Tuning a nanobody against a methyltransferase-family DNA binding protein

The target is a methylated-DNA-(protein)-cysteine S-methyltransferase DNA binding protein, or possibly one domain of it. The site centres on a helix near its N-terminus, where glutamates and an arginine lie among hydrophobic side chains, and extends onto nearby loops.

Target sequence: MQQEPDEFAELVLEVAERIPPGRVLSYGDVAELLGRGGPRQVGRVMARWGGGVPWWRVIRADGSPPPGHEVRALQEYLAEGTPLGQDGTRVDMRRARWDGRS

Starting nanobody: EVKLVESGGGLVQPGGSLRLSCAASGFPVSDYLMGWYRQTPGKQRDLVADIIVIGLIRYGDSVKGRFTISRDNTKNTVYLQMNSLKPEDTAVYYCARQKILGDSRYYYWGQGTQVTVSS

Predicted structure:
């Protein structure tokens, strides 16, 4: 029943797999790193196929965890030491954003 | 037919260097996640290094700073330069092609090349 991901989706998942623990990228950051697509397309890939990669590390630009998965994502941030914002419900993007380099 | 052939293994003294090669045929290395793994008897295969389609690289913690993965798309070959070798690096080293399809991962493995670091 489920169709295989296309080339763009595979690239998104590969990038997500490489984000180090304690770091994040926004949906727009992933698109920029790939040089194609946009944040909505990346978000759809993550929603449909992201379950097998560290999906909590690909988030909204404002630091909000993926909708519907906030509790699980925050548990992962705590475990990985991901910098959180003042209210503890969002990632501190300024400190947590990965620069895309090893 | 997809094929991965590792070479460059051998016996080397501690502190020495080796360069492993993984010659691929049947597909371009530039289109896949390519990596090196190693296995000692009684253990699972551990990631040594990998490189994704767009060129981002990951190293295992024990080899970071000592090993370098690279690929040469014109020779369709992936390399592992291993410097400052330690006895703990002794293992069979495998080249692998990986594809992430949704929540599943599919590997194609080479046959492996033995690296032995010993006085």
């Amino acid at each position: 029943m489920q169709q295989e991901p296309d080339e763009f989706a595979e690239l998104v998942l590969e990038v997500a797999e490489r984000i180090p623990p304690g770091r994040v990228l926004s949906y727009g950051d992933v698109a920029e790193l790939l040089g194609r697509g946009g944040p909505r397309q990346v978000g759809r890939v993550m929603a449909r196929w992201g379950g097998g990669v560290p999906w909590w590390r690909v988030i909204r630009a404002d630091g909000s965890p993926p909708p519907g998965h906030e509790v699980r994502a925050l548990q992962e941030y705590l475990a990985e030491g991901t910098p959180l914002g003042q209210d503890g419900t969002r990632v501190d993007m300024r400190r947590a954003r990965w620069d895309g380099r090893s | 037919e997809v094929k991965l052939v590792e070479s460059g293994g051998g016996l080397v003294q501690p502190g020495g260097s080796l360069r492993l090669s993984c010659a691929a045929s049947g597909f371009p290395v530039s289109d896949y996640l390519m990596g090196w793994y190693r296995q000692t008897p009684g253990k699972q295969r551990d990631l040594v290094a990998d490189i994704i389609v767009i060129g981002l690289i990951r190293y295992g913690d024990s080899v970071k700073g000592r090993f370098t993965i690279s690929r040469d798309n014109t020779k369709n070959t992936v390399y592992l330069q291993m410097n400052s070798l330690k006895p703990e690096d002794t293992a069979v080293y495998y080249c692998a092609r990986q594809k992430i399809l949704g929540d599943s991962r599919y590997y194609y493995w080479g046959q492996g090349t033995q690296v032995t670091v010993s006085s």

At the start, the nanobody grips with its CDR2 and CDR3 loops. CDR2 covers target L11, E14, V15 and R18, while CDR3 lies along target E10, L13 and E17. Each mutant is made from the running best and compared with it. Every structure here, like every gain or loss, is computed rather than measured.

Q: Binder R58 in CDR2 forms a salt bridge with target E17 and rests against the like-charged R18, while L101 in CDR3 touches target P5 and E10. What do R58K and L101I do?

A: The mutant is predicted to bind far more weakly, so the starting design stays. No reliable pose emerges to explain why. Both substitutions look mild, but lysine shortens the reach of the charge, and isoleucine branches closer to the backbone.

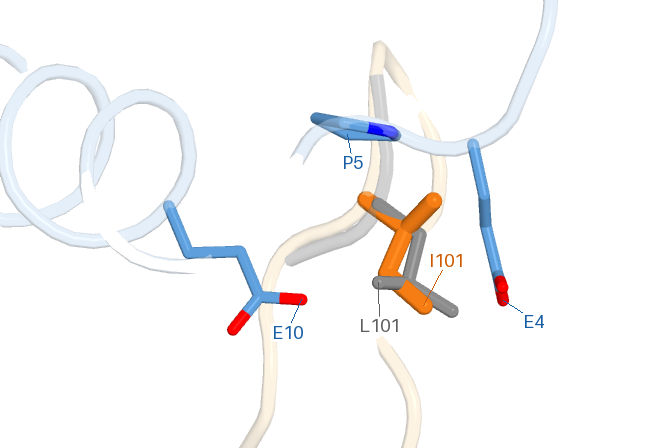
L101I near target E4, P5 and E10, with the old side chain in gray, the new one in orange and target residues in blue. In every panel, a dashed line is a polar contact in that particular model; some don't hold up in repeat predictions, and the text doesn't count them.

Q: In CDR2, binder D50 pairs with target R18, and L56 leans on target W98. How do D50Q and L56A fare?

A: They come out far behind in the prediction, with no dependable placement on the target. Neutralizing the aspartate would remove a salt bridge, and alanine offers tryptophan little surface. Either could be responsible.

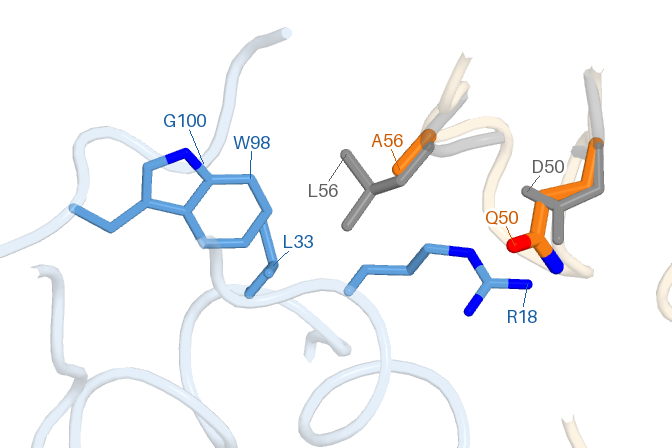
D50Q and L56A laid onto the earlier pose, with target R18, L33, W98 and G100.

Q: Binder R105 in CDR3 makes a salt bridge to target E17 and a hydrogen bond to the backbone of target G52. What if R105Y comes with L101M, at the leucine touching target P5 and E10?

A: Predicted binding is much weaker, and the pose is uncertain. Tyrosine cannot replace arginine's charge, and flexible methionine may settle less readily than leucine.

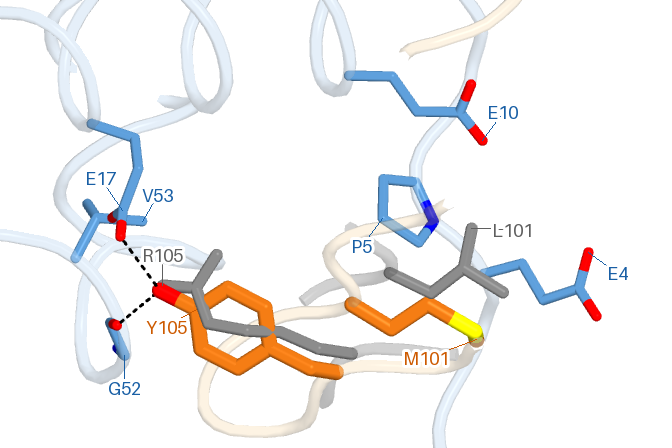
L101M and R105Y among target P5, E10, E17 and G52.

Q: Binder I52 in CDR2 nestles against target E14, V15 and R18, close to where binder D50 pairs with that arginine. What about D50S with I52Y?

A: This mutant falls well behind in the prediction and has no trustworthy pose. Serine gives up the negative charge, and a tyrosine ring may be too bulky for the space against the helix.

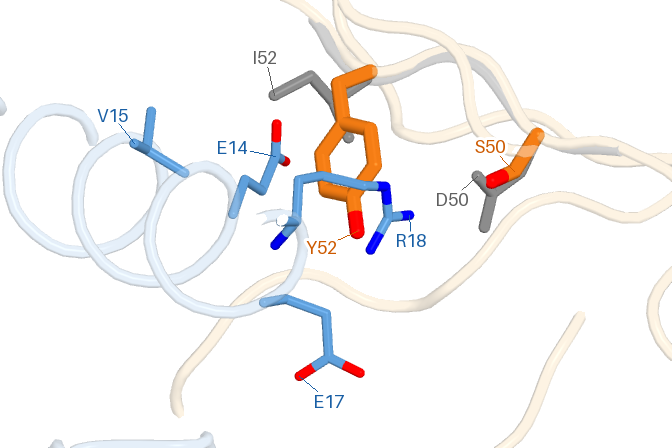
D50S and I52Y overlaid on the earlier pose, beside target E14, V15, E17 and R18.

Q: In CDR3, binder I100 lies across target L13, E14 and E17, and L101 meets target P5 and E10. What follows from I100H and L101H?

A: Much weaker binding is predicted. The new contacts cannot be read with confidence, but polar rings plausibly make poor stand-ins for aliphatic side chains. Even glutamate has a carbon stem that hydrophobic residues can cover.

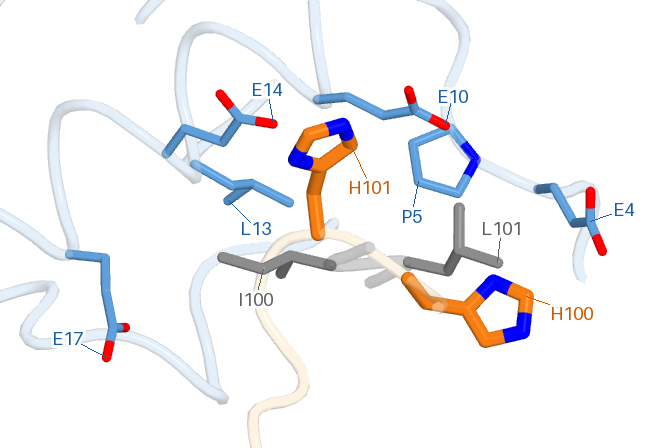
I100H and L101H placed on the earlier pose, with target P5, E10, L13, E14 and E17.

Q: Binder K99 in CDR3 lies against target E10 and pairs with its charge. What does K99H do alongside I52D, at the contact with target E14, V15 and R18?

A: The pair loses heavily in the prediction, leaving the binding geometry unresolved. Aspartate would put a negative charge near target E14 and V15, while histidine, mostly neutral, would probably lose the salt bridge.

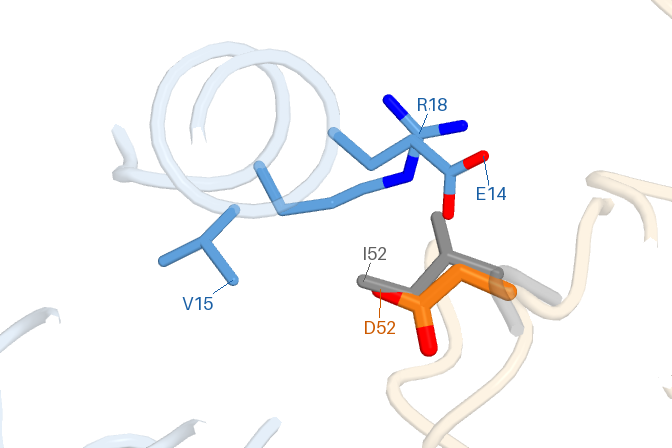
I52D superimposed on the earlier pose, facing target E14, V15 and R18.

Q: Binder Q98 in CDR3 has no lasting target contact, and its neighbour K99 pairs with target E10. What happens with Q98R and K99R?

A: The mutant is predicted to bind more tightly and becomes the running best. R98 forms a salt bridge with target E17, while R99 rests on target E10 without the former salt bridge. Binder I100 and L101 gain backbone hydrogen bonds to target E10, and binder L33 in CDR1 now meets target E14, although R105 lets go of target E17 and G52. Extra positive charge probably suits this acidic helix, but the credit belongs to the pair.

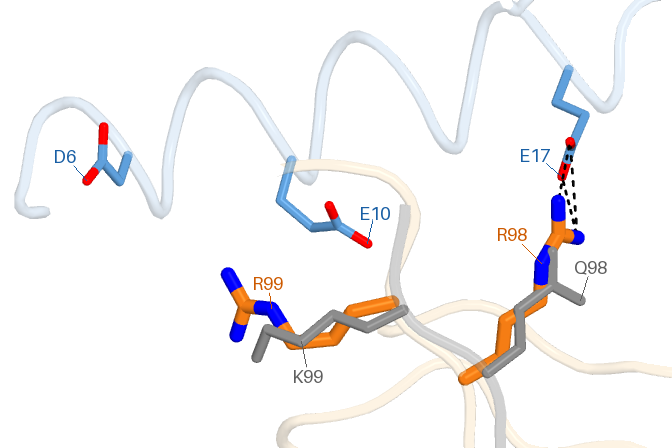
Q98R and K99R with target D6, E10 and E17.

Q: Binder V53 in CDR2 touches target L11 and has a backbone hydrogen bond to E14. Binder I100 covers target L13, E14 and E17, with a backbone hydrogen bond to E10. How do V53T and I100R compare?

A: They trail the running best by a wide predicted margin. T53 only grazes target L11. R100 keeps target L13 and pairs with E17, while binder R98 switches from E17 to E14 and R99 gains a salt bridge to target E10. Binder I52 loses target V15, and L101 loses its backbone hydrogen bond. The new charge pairs apparently cannot repay the lost packing.

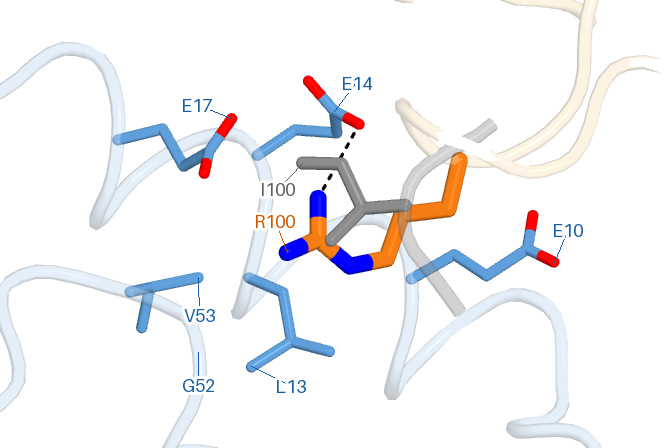
I100R beside target E10, L13, E14 and E17.

Q: Neither binder D31 in CDR1 nor Y106 in CDR3 touches the target consistently. What comes of D31S and Y106E?

A: This mutant comes out ahead in the prediction, and both substitutions carry forward. Neither new residue makes a stable contact, so contacts do not explain the gain. Removing an aspartate might ease repulsion from the acidic site, although the binder's net charge is unchanged.

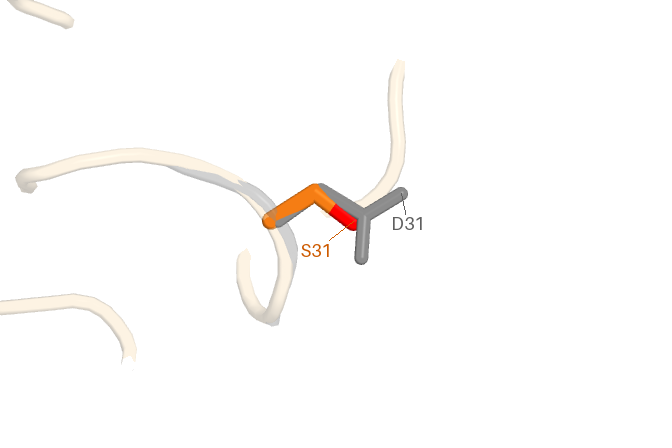
D31S, with no target residue near enough to be drawn.

Q: In the running best, binder L101 sits against target D6, A9, L13 and W49, with a backbone hydrogen bond to E10, while R105 has no regular partner. What do L101N and R105Y do?

A: Predicted binding drops sharply, and no convincing pose is found. Polar asparagine may suit that partly hydrophobic patch poorly, and losing the arginine could weaken attraction to the acidic surface.

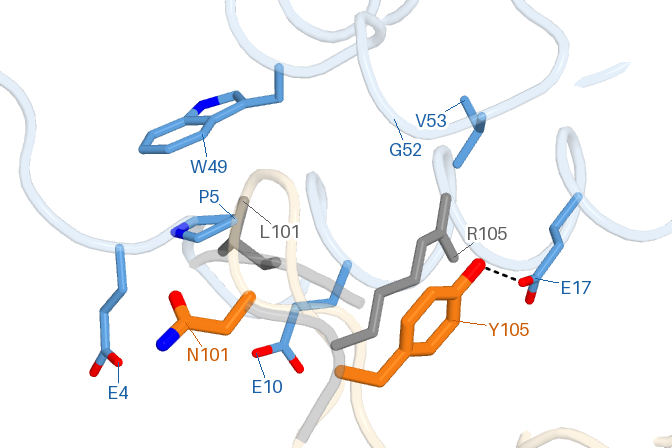
L101N and R105Y near target P5, E10, E17, W49 and G52.

Q: Binder L33 rests on target E14. What if L33P is combined with L101D, at the leucine lying on target D6, A9, L13 and W49?

A: The prediction puts this mutant far behind, without a settled pose. Proline may distort the end of CDR1, and aspartate would bring a negative charge close to target D6 and E10.

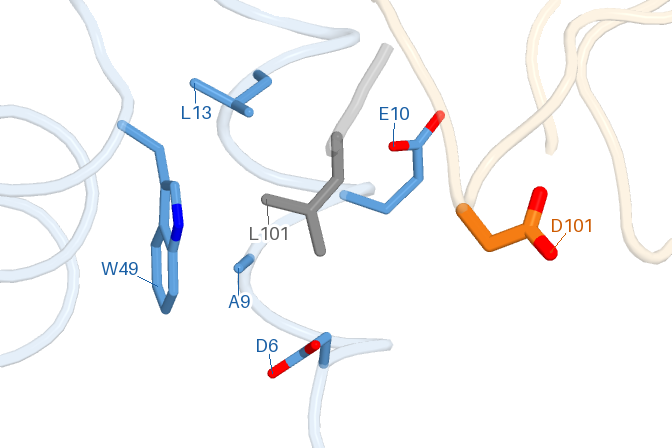
L101D laid onto the earlier pose, among target D6, A9, E10, L13 and W49.

Q: Binder R58 now lies against target R18, positive beside positive, and S104 in CDR3 has no persistent contact. How do R58K and S104T fare?

A: The mutant is predicted to bind far more tightly and takes over as the running best. K58 still touches target R18 without the close approach of like charges, and T104 has no steady partner. The pose shifts: binder P28 and S31 in CDR1 reach target E7, S31 with a hydrogen bond, while binder V53 leaves target L11 and E14.

Reduced repulsion and the new CDR1 contacts may both help, though neither substitution is tested alone. R58K also appears in the much weaker mutant with L101I, so the accompanying substitution or the surrounding design seems to matter.

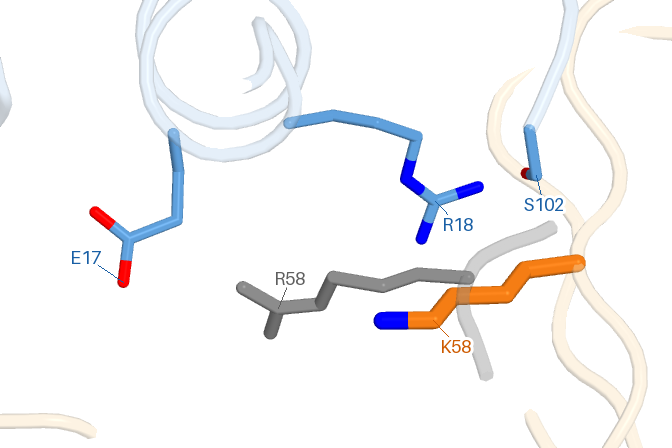
R58K with target E17, R18 and S102.

Q: Binder Y32 in CDR1 leans on target E10. Binder L56 contacts target L33, W98 and G100 and has a backbone hydrogen bond to R18. What about Y32N with L56M?

A: Weaker binding is predicted, and the running best stands. N32 makes no lasting contact, and M56 keeps the packing but loses the hydrogen bond. Binder P28 and S31 release target E7, as binder V53 returns to target L11 and E14 and I54 meets target L34. This suggests that the CDR1 contacts are worth more than those regained by CDR2.

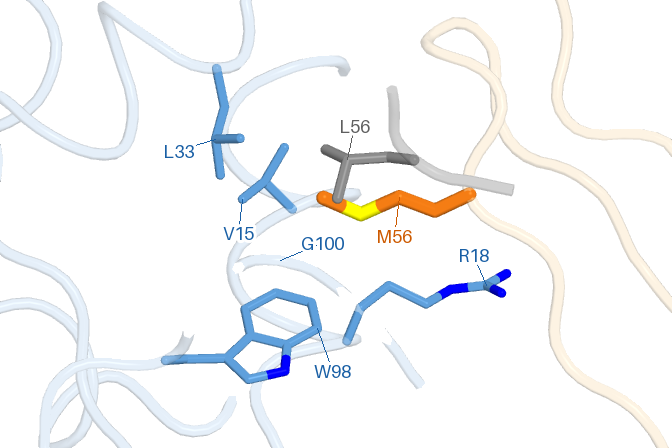
L56M among target V15, R18, L33, W98 and G100.

Q: Binder D50 still pairs with target R18, and I52 still fits against target E14, V15 and R18. What do D50Q and I52E bring?

A: They bring a large predicted loss and no reliable pose. Moving the acid to position 52 probably sacrifices both an established salt bridge and a hydrophobic contact, while crowding the charge of target E14.

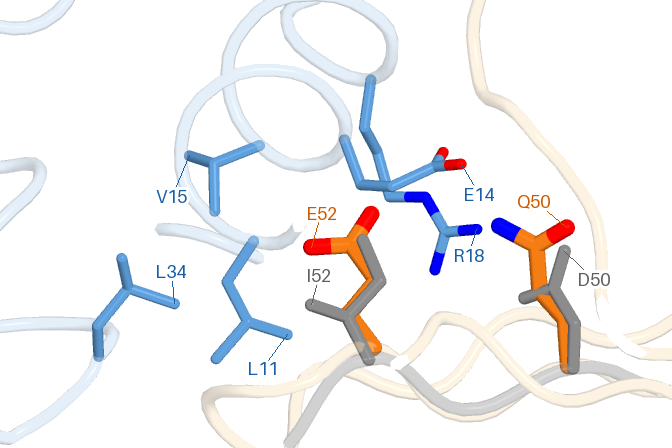
D50Q and I52E overlaid on the earlier pose, with target L11, E14, V15, R18 and L34.

Q: Binder S31 touches target E7 and hydrogen bonds to it, whereas L101 now only brushes target P5. What happens with S31D and L101G?

A: The mutant is expected to bind much more weakly, and its placement is unclear. Aspartate could repel target E7, and glycine could loosen CDR3 even where the leucine makes little contact.

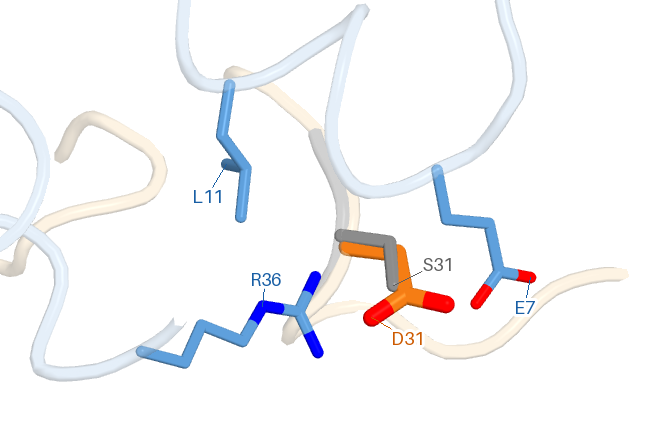
S31D placed on the earlier pose, near target E7, L11 and R36.

Q: Binder R98 now forms a salt bridge with target E14, and I100 covers target L13, E14, E17 and V53. How do R98H and I100N do?

A: They land far behind in the prediction, with no pose firm enough to interpret. Histidine probably gives up the charge pair, and asparagine offers less hydrophobic surface to the helix.

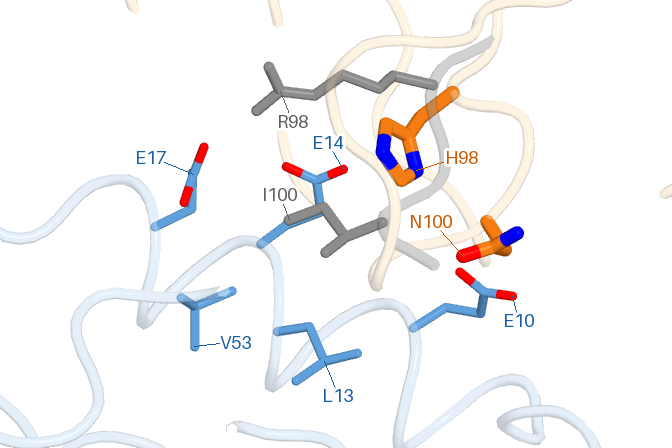
R98H and I100N superimposed on the earlier pose, with target E10, L13, E14, E17 and V53.

The best design overall carries D31S, R58K, Q98R, K99R, S104T and Y106E. It is predicted to bind far more tightly than the start, with a confidently modelled interface.

Final nanobody: EVKLVESGGGLVQPGGSLRLSCAASGFPVSSYLMGWYRQTPGKQRDLVADIIVIGLIKYGDSVKGRFTISRDNTKNTVYLQMNSLKPEDTAVYYCARRRILGDTREYYWGQGTQVTVSS

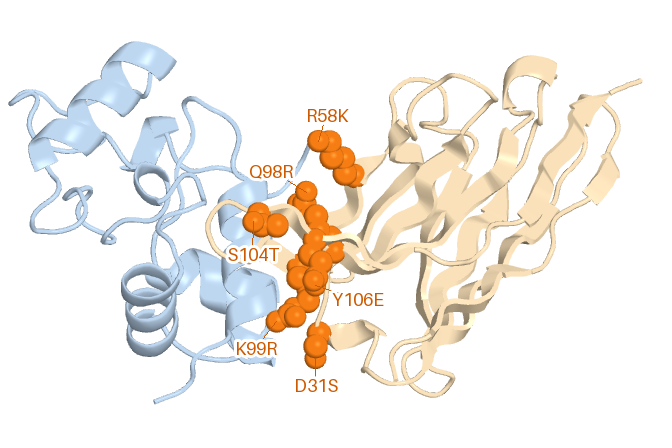
The whole final complex, with the target in pale blue, the binder in pale orange and side chains that differ from the start as orange spheres.

What does this target want? Substitutions always come in pairs here, so lessons about single positions are inferences. The predictions favor arginines in CDR3 facing the acidic surface: binder R98 at target E14, R99 at target E4 and E10, and R105 at target E17 and the G52 backbone. Around target R18, they favor aspartate at binder position 50 and, in the final setting, lysine at 58.

Between those charges, they favor aliphatic packing, with binder I52 and I100 on the helix and L56 against target L33 and W98. CDR1 completes the interface, with P28 and a small, neutral S31 at target E7, Y32 at target E10 and binder L33 at target E14. Binder L101 also looks worth keeping: its contacts vary, but every mutant replacing it falls far behind in the prediction.

The predictions argue against neutralizing binder D50, putting polar, charged or aromatic side chains at 52 or 100, and placing acids next to the target's glutamates. Above all, they favor matching charges while keeping the hydrophobic contacts intact.